Tuning a nanobody against glutathione S-transferase GST-6.0

A proline at the start of a helix, surrounded by alanines and arginines, marked the site where a nanobody was modelled on the bacterial glutathione S-transferase GST-6.0. Every structure and binding effect described here was predicted by computation, not measured.

Target sequence: MSITLHHVPFSRSFRVLWLLEELGLSAQIVMHSIRAGTMRQPDMRALSPAGRVPALEIDGMCLFESGAIVEYLAETHPEAGLAALPGTPDRARYLQMVHFAETQASLLEQLNMSHVFLRDPAQASPTVIKLTTMRLHATLGALESLLGDQEFLLAQGFSAADIMMGFNLFAAPYYVDLAEFPKLCAYRDRIAARPAYVAARAKDGEQEFYTQDFYPVPEGA

Starting nanobody: QVQLVESGGGLVQPGGSLRLSCAASGFGDLFSTFNAMGWFRQAPGQGLEAVAAISTDGDDTYYADSVKGRFTISRDNSKNTLYLQMNSLRAEDTAVYYCAALRLDTKRGNHVELYWGQGTLVTVSS

Backbone model:
Amino acid sequence: MSITLHHVPFSRSFRVLWLLEELGLSAQIVMHSIRAGTMRQPDMRALSPAGRVPALEIDGMCLFESGAIVEYLAETHPEAGLAALPGTPDRARYLQMVHFAETQASLLEQLNMSHVFLRDPAQASPTVIKLTTMRLHATLGALESLLGDQEFLLAQGFSAADIMMGFNLFAAPYYVDLAEFPKLCAYRDRIAARPAYVAARAKDGEQEFYTQDFYPVPEGA
Amino acid sequence: QVQLVESGGGLVQPGGSLRLSCAASGFGDLFSTFNAMGWFRQAPGQGLEAVAAISTDGDDTYYADSVKGRFTISRDNSKNTLYLQMNSLRAEDTAVYYCAALRLDTKRGNHVELYWGQGTLVTVSS
């Protein structure tokens, strides 16, 4: 099986990098840079029409959307036990958590756009930043409650839902202090202790995004 | 500066045992600052393989399927030392074993930092 992952460090393509480690699958990693514009090149656009990562080349096809790739790989490797298949007790919650993770990641992307990627920071809307941060904060509170005292999001244990959501918990601290959510902090620490997560972090690369440890809501918003 | 130094590698017969140690230095209470520590290995011509990991407080442990029931990870916070007890060793366990530690970098919004040792060679051979 020949697998190639198109990857940007510290982006949602990390979800796929991490899943490949959880599955014990070897892959060629092609590094991309937003700052260098490598994703706009014609050969990349042929694989990922919107010029975005992740893009996964597998068995002569190319997939994009990190959620789709994660679900596809988890379902086509059922021996790993990372998917909740139709008809199983965790199926409904699995679907809910996978999609909730993407809802939350979209809020993180909006904050990235406002705080990190604007060429002129004065073009940011303080009101939109405030509202988006409040929504992110609300999703973290909801997640804290939904996790409760469980080790991972599903009763069956660690799954692709945790891969989808786990990425978010390392990005969210740039915008919301996780100390308010002690169960999420413990969950993040359990994720960090997984050997596959550590191996994926070793392959992730140097990020080119964040220049601050924390990005507060602008004063007067 | 964090330093991780592995020891305890060597030549051992199949079925034998070894105990690897990883000593941490460069901070006062180093183990309280690491969110996780673990052991990785690399056989000649192979990629890096995760072997075992343990959380800061020791409550959560993880093992690769290939080593479950044979290897035990543990830590001694008073000595700032991580251990890997390797029993029932097989030729397939031959590799350089690396200690790793993962810490959230509070300066960078809980950004993750990885620290690695230099490795210790384990050879399982008749």

Each mutant was made from the current lead, the best design up to that point, and compared with it.

1. N110E and H111F changed the binder's CDR3 loop, where Asn110 had rested on target Pro173 and His111 had grazed target Tyr174. With both included, the binder was predicted to fall far short of the starting design. No reliable bound structure emerged, so the cause stayed unclear, and the pair was dropped.

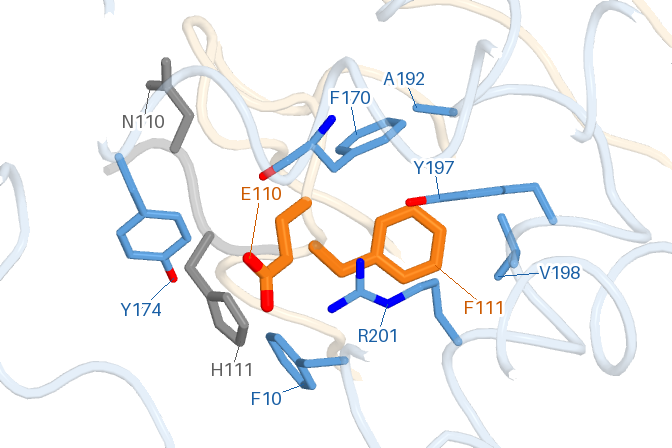
N110E and H111F, old side chains in gray and new in orange, with target residues including Phe170, Tyr174 and Arg201 in blue. Here and below, any dashes link polar atoms that lie close in one sampled model; the discussion ignores those that don't recur across predictions.

2. S55F and Y62M altered CDR2. Ser55 had brushed target Ala193, while Tyr62 had covered target Ala193, Arg194 and Pro195 and hydrogen-bonded to the Arg190 backbone. According to the prediction, the pair made the binder worse at holding the target. The mutant could not be placed with confidence, but methionine lacks tyrosine's ring and hydroxyl, which may have mattered.

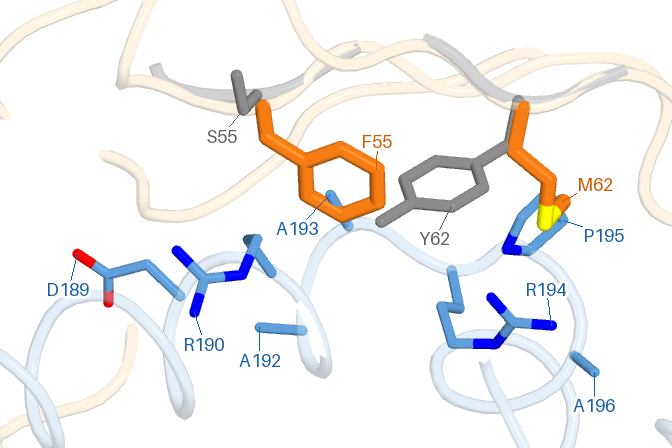
Y62M and S55F with target Arg190, Ala193, Arg194 and Pro195.

3. N35R replaced a CDR1 asparagine that had hydrogen-bonded to target Asp189, and L114V shortened a CDR3 leucine that had lain against target Ala202. Together they likely left complex formation about unchanged, and neither was kept. Arg35 formed a salt bridge with Asp189 and touched target Ala192 and Ala193, but Val114 only skimmed target Arg201, and framework contacts with target Pro195 and Val198 disappeared. Gains and losses may have cancelled.

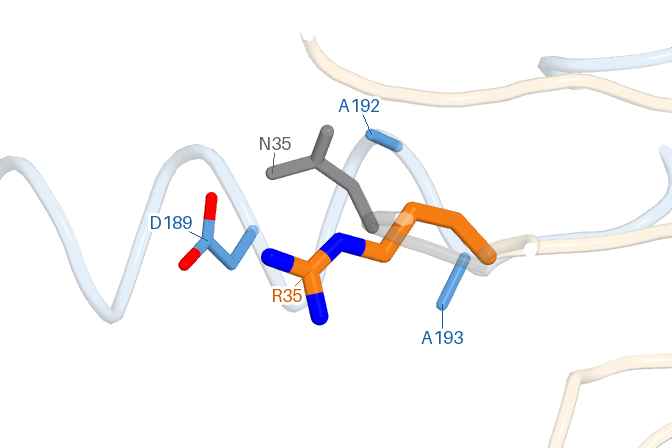
N35R with target Asp189, Ala192 and Ala193.

4. G109L and L114E changed CDR3, where Gly109 had lightly touched target Pro173, Tyr174 and Asp213, and Leu114 had met target Ala202. Carrying both, the binder was expected to underperform the current lead. Its placement was uncertain, although glutamate would plausibly be a poor partner for alanine's nonpolar methyl group.

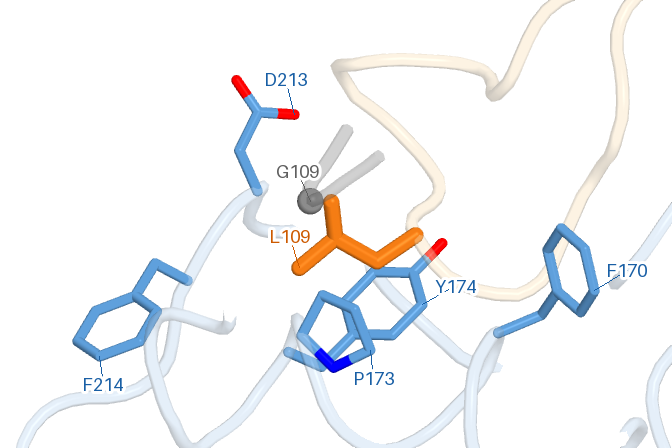
G109L with target Pro173, Tyr174, Asp213 and Phe214.

5. N35K and G109P replaced the asparagine bonded to target Asp189 and the glycine near target Pro173, Tyr174 and Asp213. In the prediction, they made the binder better at holding the target, and this mutant became the current lead. Lys35 made a salt bridge with Asp189 and leaned on target Ala192. The Pro109 backbone hydrogen-bonded to target Arg188, and binder Arg108 gained a salt bridge with Asp213. Charge pairing and a stiffer loop could each have helped.

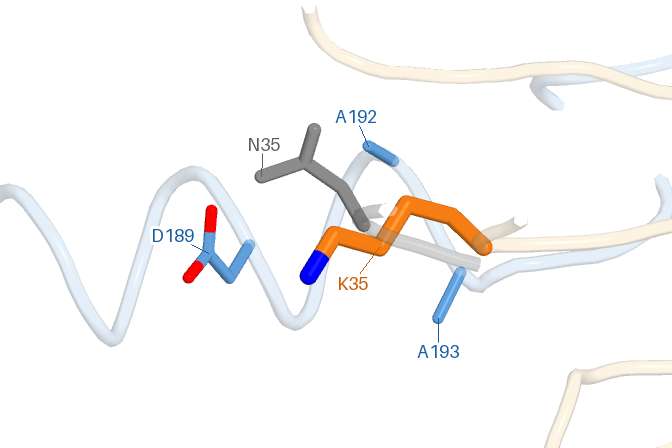
N35K with target Asp189, Ala192 and Ala193.

6. T61V changed a CDR2 threonine with no lasting target contact, and L102Q changed a CDR3 leucine nestled against target Tyr197, Val198 and Arg201. The pair likely disfavored complex formation. Val61 stayed out of contact, while Gln102 turned to target Ala192 and hydrogen-bonded to its backbone, and binder Lys35 lost its salt bridge. The new bond probably did not repay the lost packing and charge pairing.

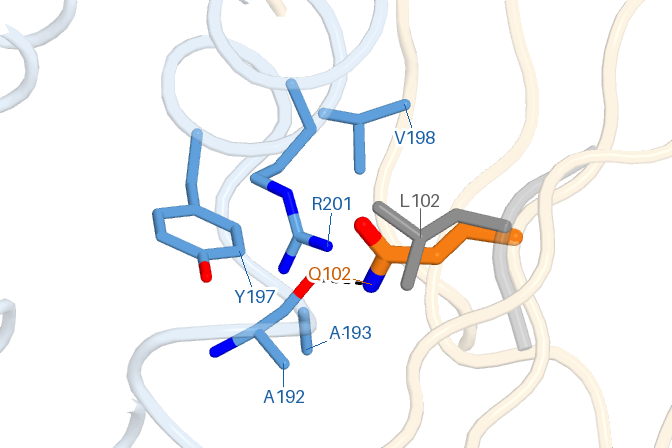
L102Q with target Ala192, Tyr197, Val198 and Arg201.

7. S55T and R108N replaced the serine at the edge of target Ala193 and the CDR3 arginine salt-bridged to target Asp213. With these included, the binder was predicted to trail the current lead. Thr55 remained a marginal contact, and Asn108 still touched Asp213 but could not form the bridge. Losing a positive charge beside that aspartate was a plausible cost.

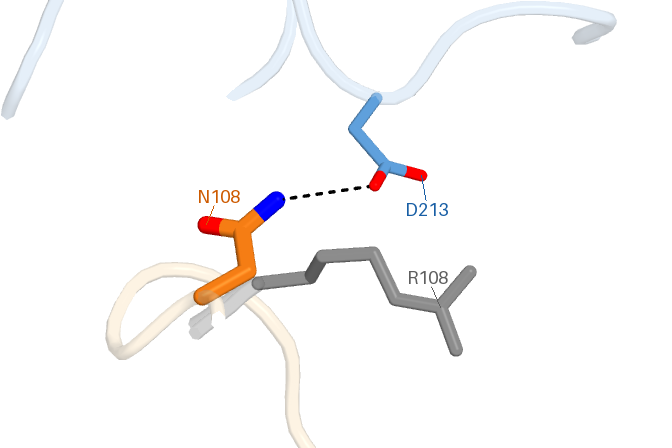
R108N with target Asp213.

8. A36S added a hydroxyl to a CDR1 alanine that had sat on target Ala193, and T56V replaced a CDR2 threonine without a steady contact. According to the prediction, the binder became far better at holding the target, and the mutant took over as the current lead. Ser36 kept Ala193, reached target Val198 and hydrogen-bonded to the backbone of target Ala192. Binder Ser55 and His111 also settled against target Ala193 and Asp213, respectively. A small polar side chain seemed to suit this close approach to the helix, though Val56, still out of contact, may have helped indirectly.

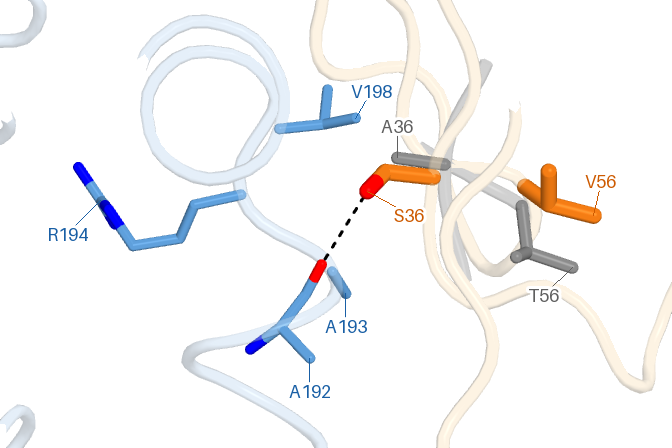
A36S and T56V with target Ala192, Ala193 and Val198.

9. A53M enlarged a CDR2 alanine lying on target Pro195, and R108H replaced an arginine that by then only grazed target Asp213. Together they likely disfavored complex formation strongly. Met53 touched Pro195 and target Val198, and His108 hydrogen-bonded to Asp213, yet binder Lys35, Ser36 and Ser55 lost their packing against target Ala192, Val198 and Ala193, respectively. The longer methionine may have displaced its neighbors.

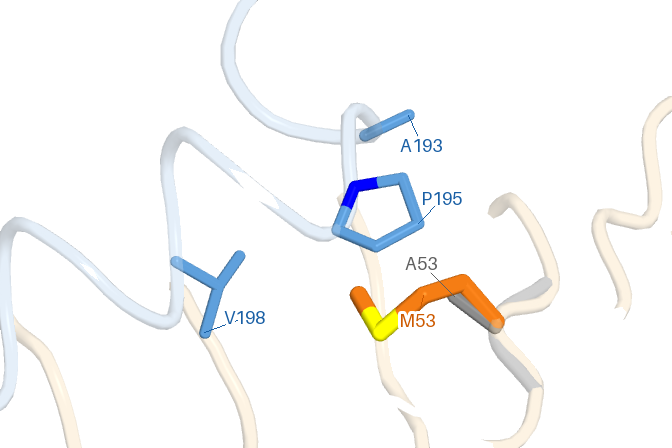
A53M with target Ala193, Pro195 and Val198.

10. H111Y and L114Q altered CDR3. His111 had pressed against target Tyr174 and Asp213, hydrogen-bonding to the latter's backbone, and Leu114 had covered target Ala202. With both substitutions, the binder was expected to lag far behind the current lead. No dependable complex was obtained, leaving a larger ring at 111 and added polarity at 114 as possible causes.

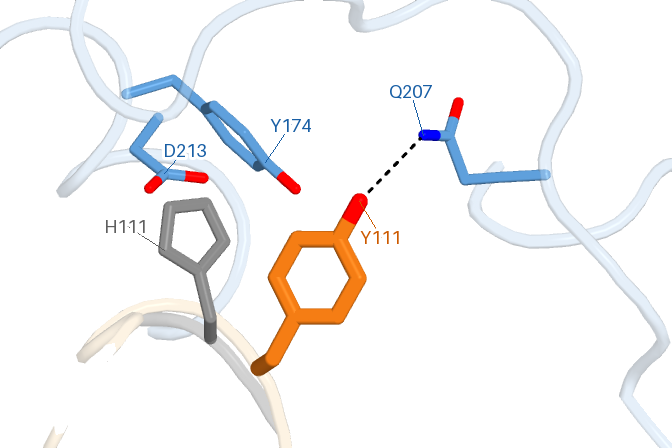
H111Y with target Tyr174, Gln207 and Asp213.

11. S36Y replaced the serine bonded to the backbone of target Ala192, and L102E replaced the leucine set among target Ala192, Tyr197, Val198 and Arg201. By the prediction, they made the binder far worse at holding the target. The bound arrangement was unresolved, but tyrosine may have crowded the helix, and glutamate is costly to bury against a largely nonpolar patch.

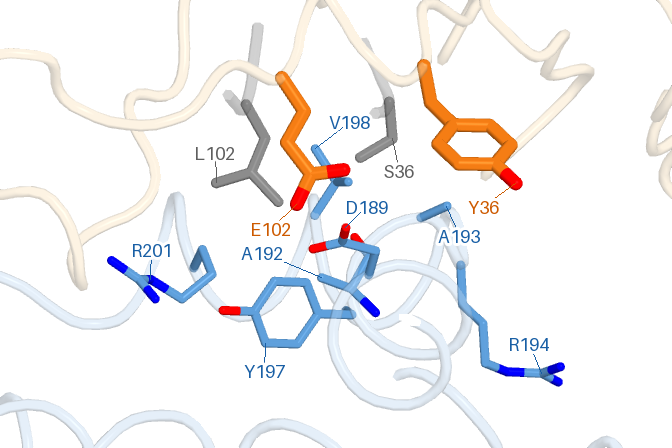
L102E and S36Y with target Ala192, Tyr197, Val198 and Arg201.

12. S55N changed the serine resting on target Ala193, and N110P changed the asparagine lying against target Pro173 and Tyr174. The pair likely favored complex formation, and the mutant became the current lead. Asn55 kept the Ala193 contact, the Pro110 backbone hydrogen-bonded to target Arg188, and binder Pro109 gained a contact with target Phe214. Consecutive prolines may have held CDR3 in a suitable shape, although the share due to Asn55 was not isolated.

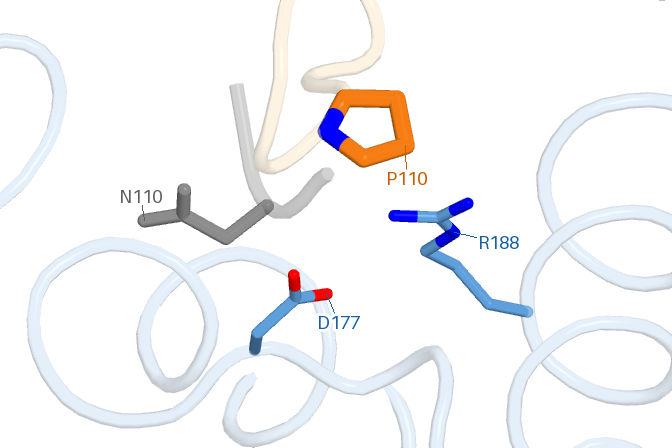
N110P with target Asp177 and Arg188.

13. D60S shortened a CDR2 aspartate touching target Pro195, and P109L replaced the proline seated against target Asp177 and Phe214. With these included, the binder was predicted to underperform the current lead by a wide margin. Ser60 made no lasting contact, and Leu109 moved to target Tyr210, Thr211 and Gln212. Other CDR3 contacts appeared, but binder Lys35, Ser36 and Leu48 each lost some packing. A rearranged loop may have unsettled the wider interface.

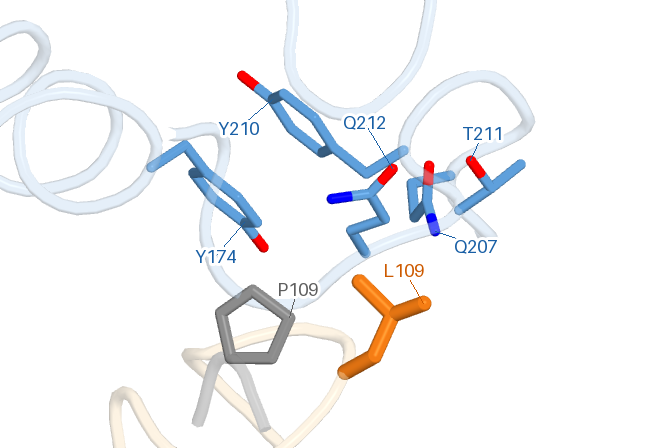
P109L with target Tyr210, Thr211 and Gln212.

14. N55F replaced the asparagine on target Ala193, and V112Y replaced a CDR3 valine that had touched target Phe170 and bonded through its backbone to target Arg201. According to the prediction, the pair left the binder far worse at holding the target. There was no trustworthy structure to explain this, though either ring may have been too bulky.

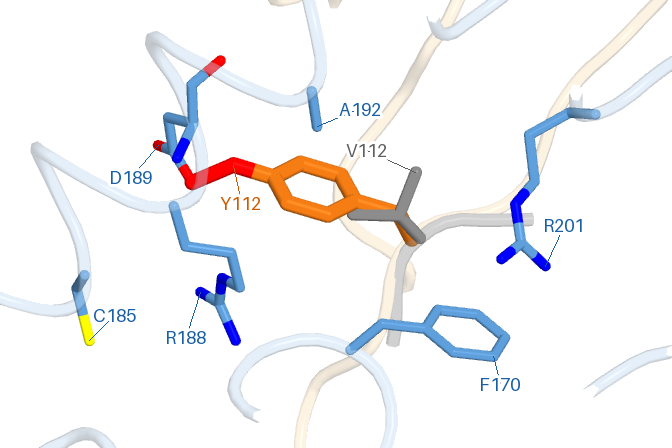
V112Y with target Phe170, Arg188 and Arg201.

The best design overall was mutant 12, which carried N35K, A36S, S55N, T56V, G109P and N110P. Its interface was modelled with confidence, and it was predicted to bind far better than the starting nanobody.

Final sequence: QVQLVESGGGLVQPGGSLRLSCAASGFGDLFSTFKSMGWFRQAPGQGLEAVAAINVDGDDTYYADSVKGRFTISRDNSKNTLYLQMNSLRAEDTAVYYCAALRLDTKRPPHVELYWGQGTLVTVSS

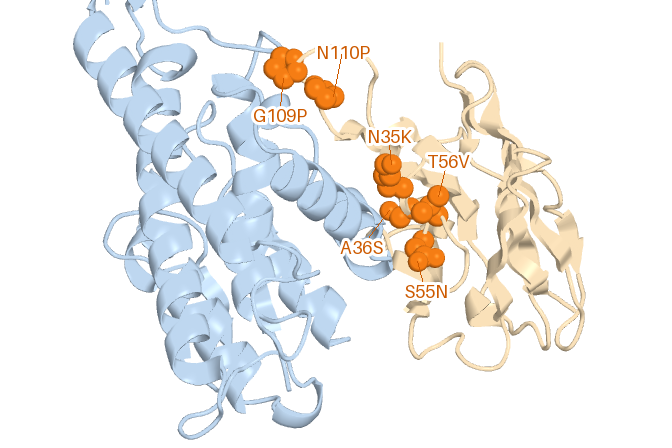
The whole final complex, with the target pale blue, the binder pale orange and side chains that differ from the start as orange spheres.

The predictions favored compact side chains against the target stretch from Ala192 to Ala202. In the final binder, Ser36 bonded to the target backbone, Asn55 met target Ala193, and Ala53, Asp60 and Tyr62 surrounded target Pro195, with Tyr62 also bonding to target Glu21. Nonpolar Leu102 lay on target Tyr197 and Val198, while Leu114 and framework residues covered target Ala202. Binder Lys35 sat against target Asp189, though without its earlier salt bridge.

In CDR3, the predictions favored prolines at 109 and 110, His111 against target Tyr174, Val112 against target Phe170, and a positive charge near target Asp213, finally paired with binder Lys107. They disfavored mutants with bulky replacements at binder positions 36, 53, 55, 111 or 112, leucine at 109, or polar residues at 102 or 114. Because substitutions always came in pairs, each preference for a single position remained an inference.